Student: The target is the HTH merR-type domain-containing protein from Candidatus Levybacteria.
Target sequence: MTNQTLSINNLPDLLTVREVAQILRVSPLTIKRWGKRGKLPAIRINSRGDRRYKKEAVLWLLGIQQRG
Starting nanobody, numbered sequentially along the chain: QVQLVESGGGVVQTGDSLMLSCTVSGHIDNVLYTGWFRQTPRKQREFVAAINRNGDVTIYGNSVKGRFTVSRDNAKNMVYLRMNSLKPEDTAVYFCAVGEFYEDDDDPYFKWVYWGQGTQVTVSS

Folding the sequences together gives this model.
């Protein structure tokens, strides 16, 4: 198995489901459920319905506030 | 219960490097992140850096990005903060903390639960 270090600071402002799952250590199913409930809103970025998540919102769930 | 002990603080000059250590022991099965925060008397506690249990995700505060590196050695149950290019504004008490994910039926949540006593870092001009 390949372990790749993910520095959130090097990621764009919108994250994929895979990146969110790695950061929060929750399943992609849980992440999609949070999107439907509004806990972590999903942004659809194309006609295929691919989901993105705001990095700031993910950090907020971790109790990390980098903007005043 | 999780126990945290910081070490490595001290007095250094502007431009110096310093490495802080945090020993993490006890019941660590629920630990998701170990992180560093810092506190000055006049400001709210500031997030500095964090690394997850596996070491495959790191997060840095905006004021330290590019200068500080968080790392871990799971064989020793240690988390480190390497601070390069130190400035007087980095002067603070640095705290190690552990964040855990709590399950609640359908709505798990994250909280920074356990904290060390802190180690002083003073950067002289």
Structures and effects here are computed, not measured: each effect comes from comparing how a structure prediction model scores the interfaces.
Take the mutant D56T/F101L/F110Y first, with one mutation in CDR2 and two in CDR3. How does it compare with the starting sequence?

Tutor: It is predicted to improve binding. D56 pairs backbone to backbone with target L6 and also hydrogen-bonds to Q22; T56 keeps the pairing but loses the Q22 bond. F101 rests against V26 and W34, whereas L101 only grazes them and L24. Residue 110 lies against L62 as either Phe or Tyr. These contacts don't explain the gain, and no single mutation can be credited. All three carry forward into the parent sequence.

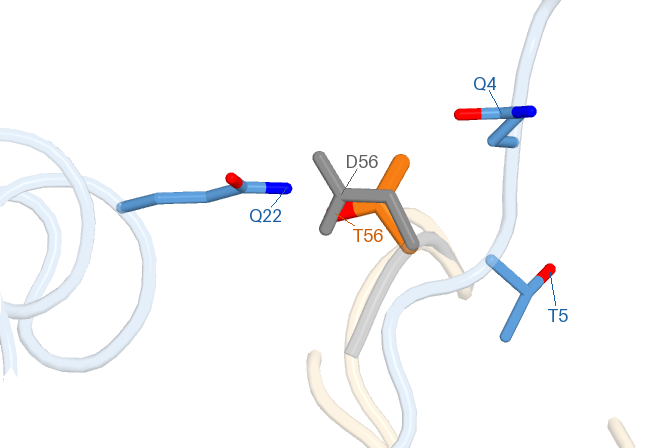
D56T near target residues Q4, T5 and Q22, with the old side chain in gray, the new one in orange and the target in blue. These views use one predicted model apiece and draw its polar contacts as dashes; a bond that most other predictions lack is treated as absent in the text.

Student: From that parent sequence, what does E103V/Y110N do, both in CDR3?

Tutor: This mutant is predicted to impair binding, so the parent sequence stays. E103 forms a salt bridge with target R33 and a hydrogen bond to W34; V103 keeps only its packing against W34. N110 still touches L62, and adds a backbone pairing with L61 and a side-chain hydrogen bond to the backbone of L62. The likelier cost is the lost negative charge opposite R33, though the two mutations were not separated.

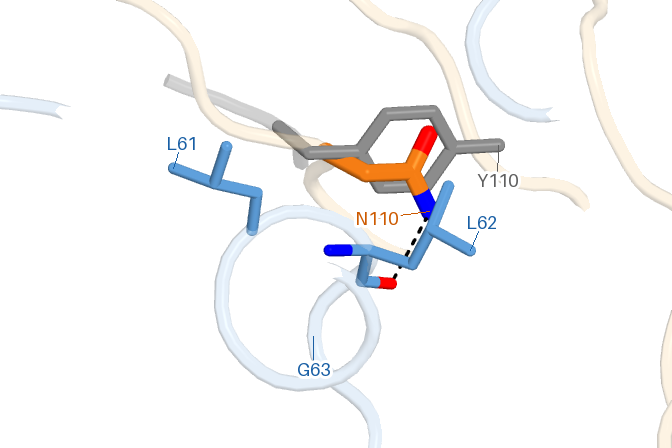
Y110N near target residues L61, L62 and G63.

Student: What about Y33K/R53Y/Y110V, which changes CDR1, CDR2 and CDR3 together?

Tutor: Predicted binding is impaired, and the nanobody shifts on the target. The Y33 side chain hydrogen-bonds to the backbone of I23 and lies against L62; K33 bonds to the backbone of L62 instead. R53 sits near R25, a like charge, while Y53 contacts R25 and Q22 and bonds to the Q22 backbone. V110 merely brushes L61 and L62. The shift brings new backbone bonds to R25 from I28, D29 and V31, but T56 loses its pairing with L6. One plausible reason is that two aromatic side chains beside L62 have gone, and Y53 doesn't make up for them.

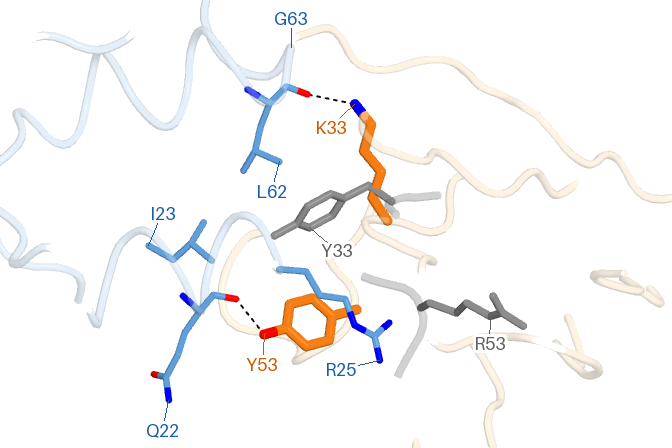
Y33K and R53Y near target residues Q22, I23, R25, L62 and G63.

Student: And L32A/N54D, in CDR1 and CDR2?

Tutor: That one is predicted to impair binding too. L32 covers L24 and the side chain of R25, while A32 has no steady contact with the target. N54 makes no steady contact either, and D54 only grazes R25. Alanine is probably too small to fill the space leucine occupied, and the acid near R25 does not compensate.

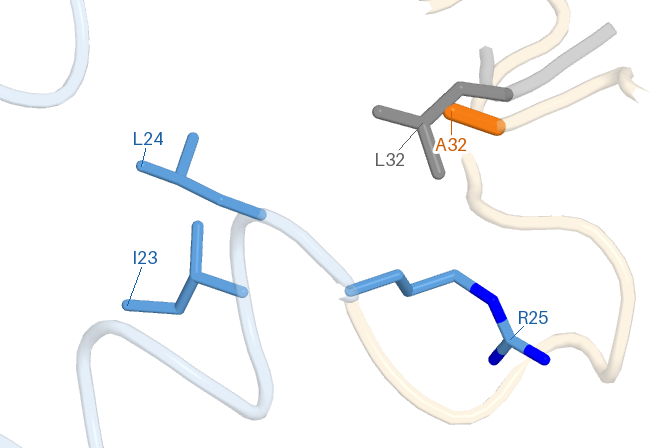
L32A near target residues I23, L24 and R25.

Student: Next is T56V/D107I, in CDR2 and CDR3. Does it help?

Tutor: No, it is predicted to impair binding. V56 keeps the backbone pairing with L6, though neighbouring G55 loses its backbone hydrogen bond to T5. D107 makes a salt bridge with K39; I107 lies against K39 and W34 without one. Y110 gains a backbone pairing with L61. Losing the charge partner of K39 is a reasonable suspect, but the pair was tested together.

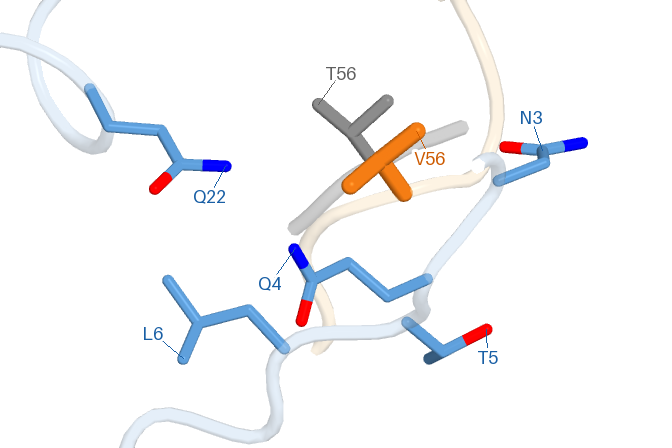
T56V near target residues N3, Q4, T5, L6 and Q22.

Student: What happens with D106E/Y110F/W112L, all in CDR3?

Tutor: Binding is predicted to be heavily impaired, and the model settles on no reliable placement, so there are no new contacts to read. In the parent sequence, D106 forms a salt bridge with target R33, Y110 lies against L62, and W112 covers I64 while its side chain bonds to the backbone of L62. L112 cannot make that hydrogen bond, which may contribute, but the three mutations can't be untangled.

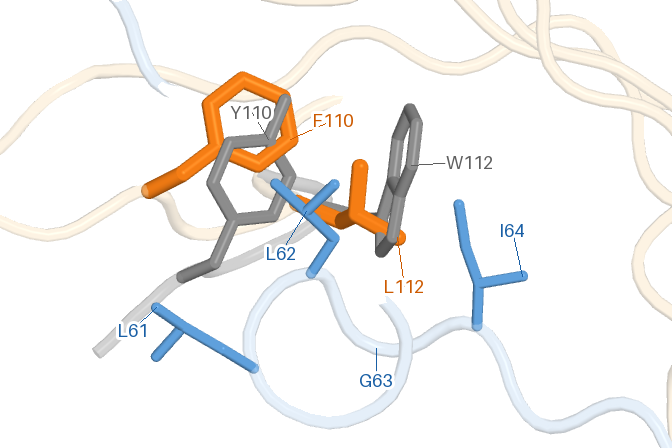
Y110F and W112L, laid onto the earlier design's pose, near target residues L61, L62, G63 and I64.

Student: Then Y33R/D107E, in CDR1 and CDR3?

Tutor: It is predicted to impair binding by a large margin. The new arginine at binder position 33 still hydrogen-bonds to the backbone of I23, but loses the tyrosine's packing against L62. E107 keeps the negative charge, yet it only skims K39 and the salt bridge is gone. The longer acid may not suit this spot, so charge alone seems insufficient. Either mutation could be responsible.

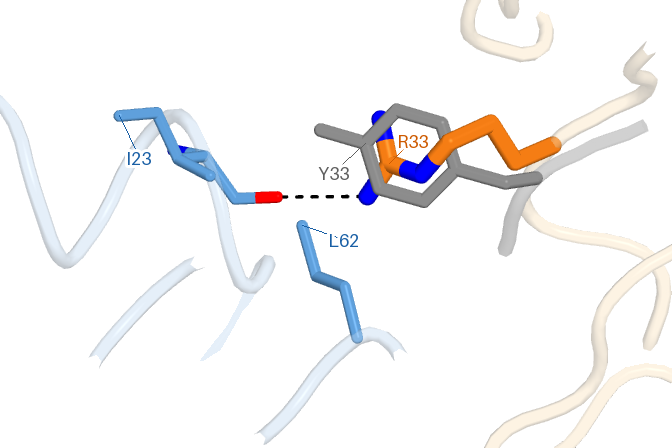
Y33R near target residues I23 and L62.

Student: How does T56L/D105E fare, in CDR2 and CDR3?

Tutor: Badly: a large predicted impairment. Yet L56 keeps the backbone pairing with L6, and residue 105 has no steady contact as Asp or Glu. The one listed loss is the backbone hydrogen bond from G55 to T5. That seems too little to explain so large an effect, so the cause stays open.

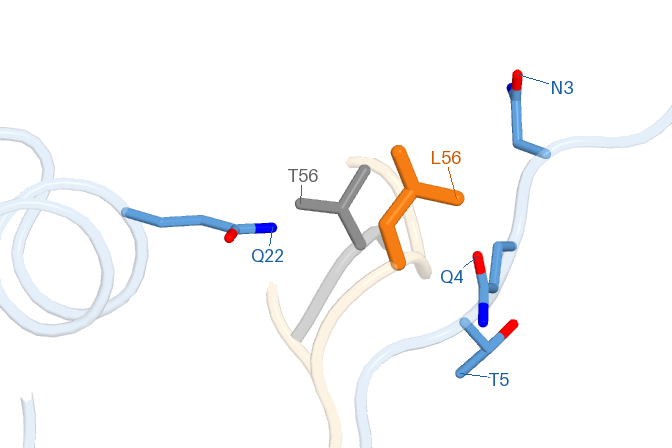
T56L near target residues N3, Q4, T5 and Q22.

Student: What about L32R/D107T, in CDR1 and CDR3?

Tutor: This mutant is also predicted to impair binding. R32 just grazes target R25, where L32 had covered both R25 and L24. T107 still touches K39 but has no charge to form the salt bridge. Y110 does gain a backbone pairing with L61. Both mutations work against the local charges: one sets positive beside positive, the other removes a negative from a lysine.

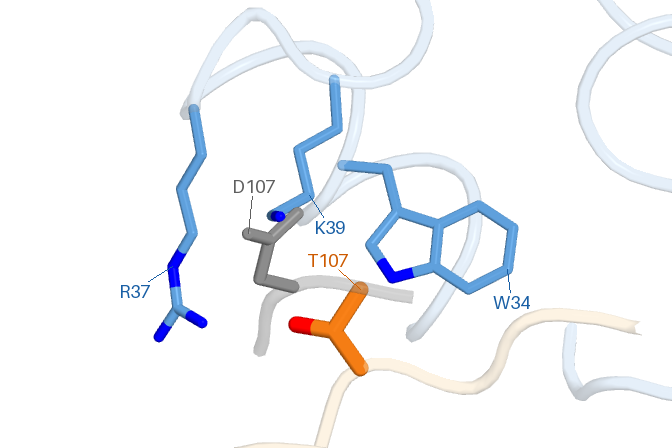
D107T near target residues W34, R37 and K39.

Student: Now a single mutation, G99N in CDR3. What does it do?

Tutor: It is predicted to improve binding, and since it stands alone, the gain belongs to it. G99 has no steady target contact; the N99 side chain hydrogen-bonds to the backbone of L62. Around it, P108 now reaches T30 and Y110 reaches W34, while N62 loses contact with Q66 and D107 no longer lies against K39. Glycine has no side chain to offer, so the likely benefit is a polar group where the target's backbone can be bonded. N99 joins the parent sequence.

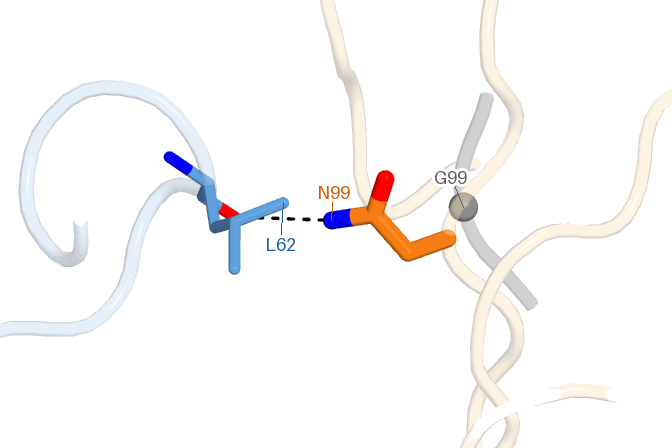
G99N near target residue L62.

Student: With N99 in place, what does I59Y/L101I do, in CDR2 and CDR3?

Tutor: It is predicted to improve binding again. I59 lies against I8, target L59 and I64. Y59 keeps all three, extends to N9 and Q66, and hydrogen-bonds to Q66. Nearby, N62 gains a backbone bond to Q66. L101 rests on R25, while I101 only brushes R25, L24 and V26. The larger tyrosine, with its polar hydroxyl, probably suits this mixed greasy and polar patch, though the mutations weren't tested apart. Both carry forward.

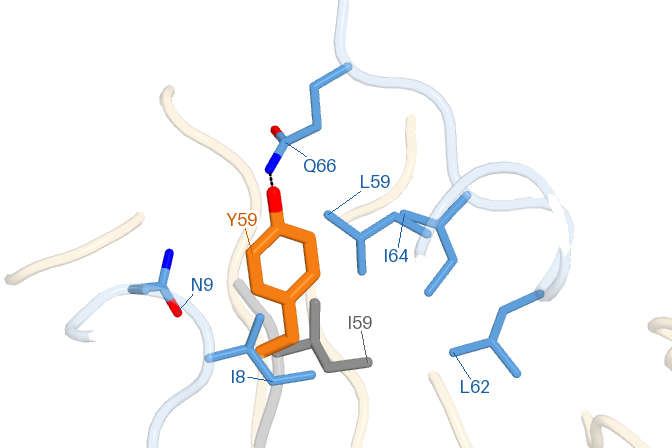
I59Y near target residues I8, N9, L59, L62, I64 and Q66.

Student: What about Y110L on its own, in CDR3?

Tutor: Predicted binding is severely impaired, and this time one mutation accounts for it. In the current parent sequence, the Y110 side chain bonds to the backbone of L24 and packs against L24, L61 and L62. L110 just skims L61, L62 and G63. The pose shifts as well: Y59 and Y60 lose their hydrogen bonds to Q66, and a new contact between E103 and T30 doesn't make up for it. Leucine is greasy but has neither the aromatic ring nor the hydroxyl, so hydrophobicity alone seems not to be enough.

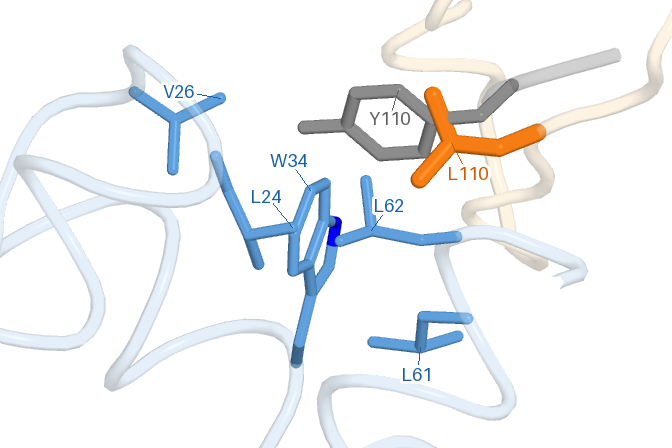
Y110L near target residues L24, V26, W34, L61 and L62.

Student: And D29E/T56V, in CDR1 and CDR2?

Tutor: It is predicted to leave binding about the same, so the parent sequence stands. D29 has no steady contact, and E29 only grazes R25. V56 retains the backbone pairing with L6, while T58 loses its contact with T5. Since position 56 works mainly through its backbone, swapping Thr for the similarly sized Val plausibly matters little here.

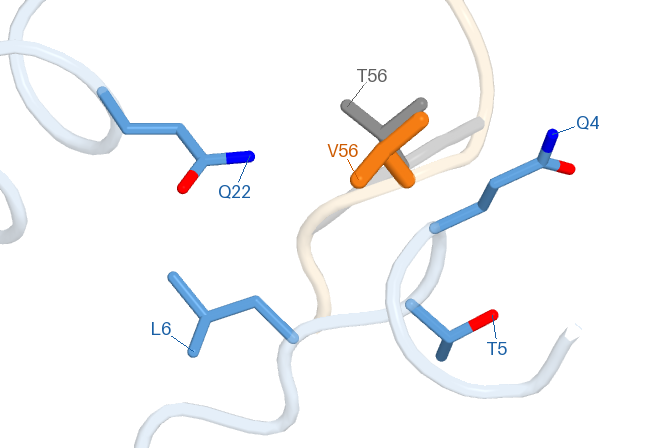
T56V near target residues Q4, T5, L6 and Q22.

Student: Try D29S/Y33K/Y59N, with two mutations in CDR1 and one in CDR2.

Tutor: Binding is predicted to be strongly impaired, with no dependable pose to inspect. What is at stake in the parent sequence is clear, though: Y33 holds the I23 backbone and L62, and Y59 spans I8, N9, target L59, I64 and Q66. Lysine and asparagine both lack an aromatic ring to cover those greasy residues, a likely handicap, but the blame can't be divided.

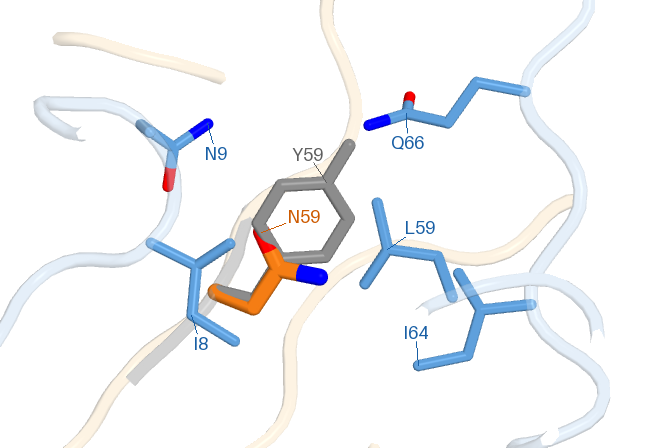
Y59N, laid onto the earlier design's pose, near target residues I8, N9, L59, I64 and Q66.

Student: What if Y59 becomes arginine instead, in Y59R/D107V?

Tutor: That is again a large predicted impairment without a trustworthy pose. The mutant puts a positive charge where Y59 meets mostly greasy residues, and removes the acid that bonds to W34 and forms a salt bridge with K39. Either change could plausibly hurt, and the prediction doesn't separate them.

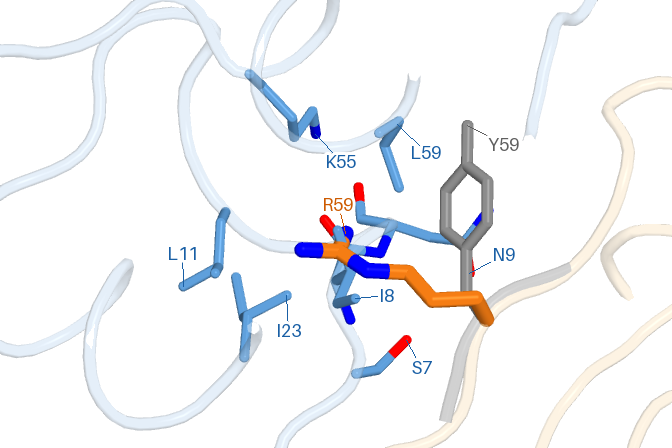
Y59R, laid onto the earlier design's pose, near target residues S7, I8, N9, L11, I23, K55 and L59.

Student: And D29N/Y59P/D107L, across all three CDRs?

Tutor: Predicted binding is greatly impaired, this time with contacts to compare. P59 touches only I8 and I64, losing N9, target L59 and Q66. L107 lies against R33, W34 and K39 but has no salt bridge. Residue 29 makes no steady contact before or after. There are gains, including a T56 bond to Q22 and a salt bridge between D106 and R37, but they evidently don't compensate. Proline's smaller reach is one likely factor, and the lost charge at 107 another.

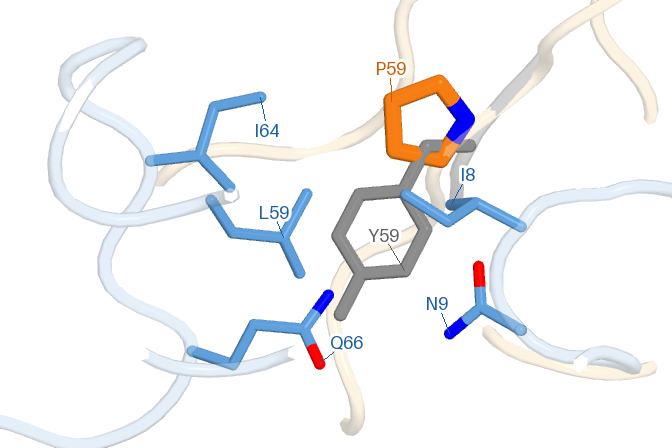
Y59P near target residues I8, N9, L59, I64 and Q66.

Student: How about V57F/Y110W/W112V, in CDR2 and CDR3?

Tutor: It is predicted to impair binding badly, and no pose is reliable. In the parent sequence V57 nestles against L6, I8 and Q22, and the W112 side chain bonds to the backbone of L62 and G63 while covering G63 and I64. V112 is much smaller and cannot make those hydrogen bonds, while F57 and W110 are bulkier than what they replace. Any of these might matter.

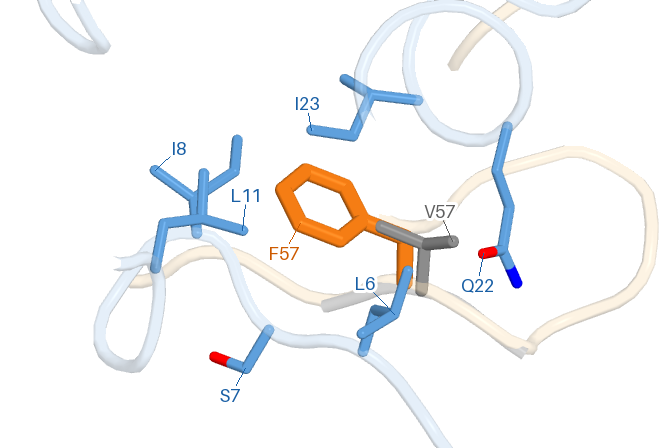
V57F near target residues L6, S7, I8, L11, Q22 and I23.

Student: And V57I/Y59I/Y110F, in the same two loops?

Tutor: It is predicted to make no real difference, so the parent sequence is kept. I57 still touches I8 and Q22 but leaves L6. I59 retains I8, target L59 and I64, yet gives up N9 and Q66. F110 loses the bond to the L24 backbone but still packs against L24, L61 and L62, and adds W34. Keeping greasy side chains at all three positions may be what preserves the interface, even with two hydroxyls gone.

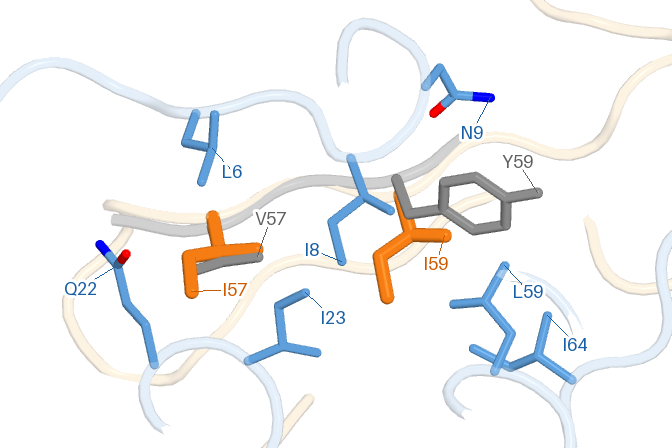
Y59I and V57I near target residues L6, I8, N9, Q22, I23, L59 and I64.

Student: So which sequence ends up best, and what does this target want from a binder?

Tutor: The best is the parent sequence carrying D56T, I59Y, G99N, F101I and F110Y, predicted to bind far better than the start.
Final sequence: QVQLVESGGGVVQTGDSLMLSCTVSGHIDNVLYTGWFRQTPRKQREFVAAINRNGTVTYYGNSVKGRFTVSRDNAKNMVYLRMNSLKPEDTAVYFCAVNEIYEDDDDPYYKWVYWGQGTQVTVSS

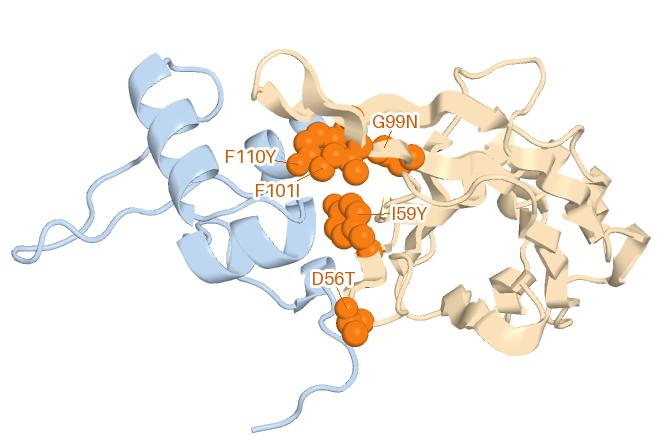
The whole final complex, with the target in pale blue, the binder in pale orange, and the side chains that differ from the start as orange spheres.

Tutor: The predictions favor greasy and aromatic side chains over the target's hydrophobic surface. Position 110 is the clearest case: Leu alone does great harm, while Phe is tolerated in one combination. At 59, Tyr reaches furthest; Ile can serve, but every mutant with Asn, Arg or Pro there does much worse. Y33 and W112 also look worth keeping, since no mutant replacing either holds up, though always alongside other mutations. L32 suits L24 and the flank of R25; Ala seems too small, and Arg adds a like charge.

Near R33 and K39, the predictions favor acids. Keep E103 and D107; at 107 even Glu loses the salt bridge, so length seems to count as well as charge. N99 is the best-isolated gain, a polar side chain bonding to the L62 backbone. Position 56 contributes mainly through its backbone: Thr and Val can both serve, while Leu appears only in a much weaker mutant. Avoid, then, shrinking the aromatic contacts, placing positive charge against R25, or stripping the acids that face the target's basic residues.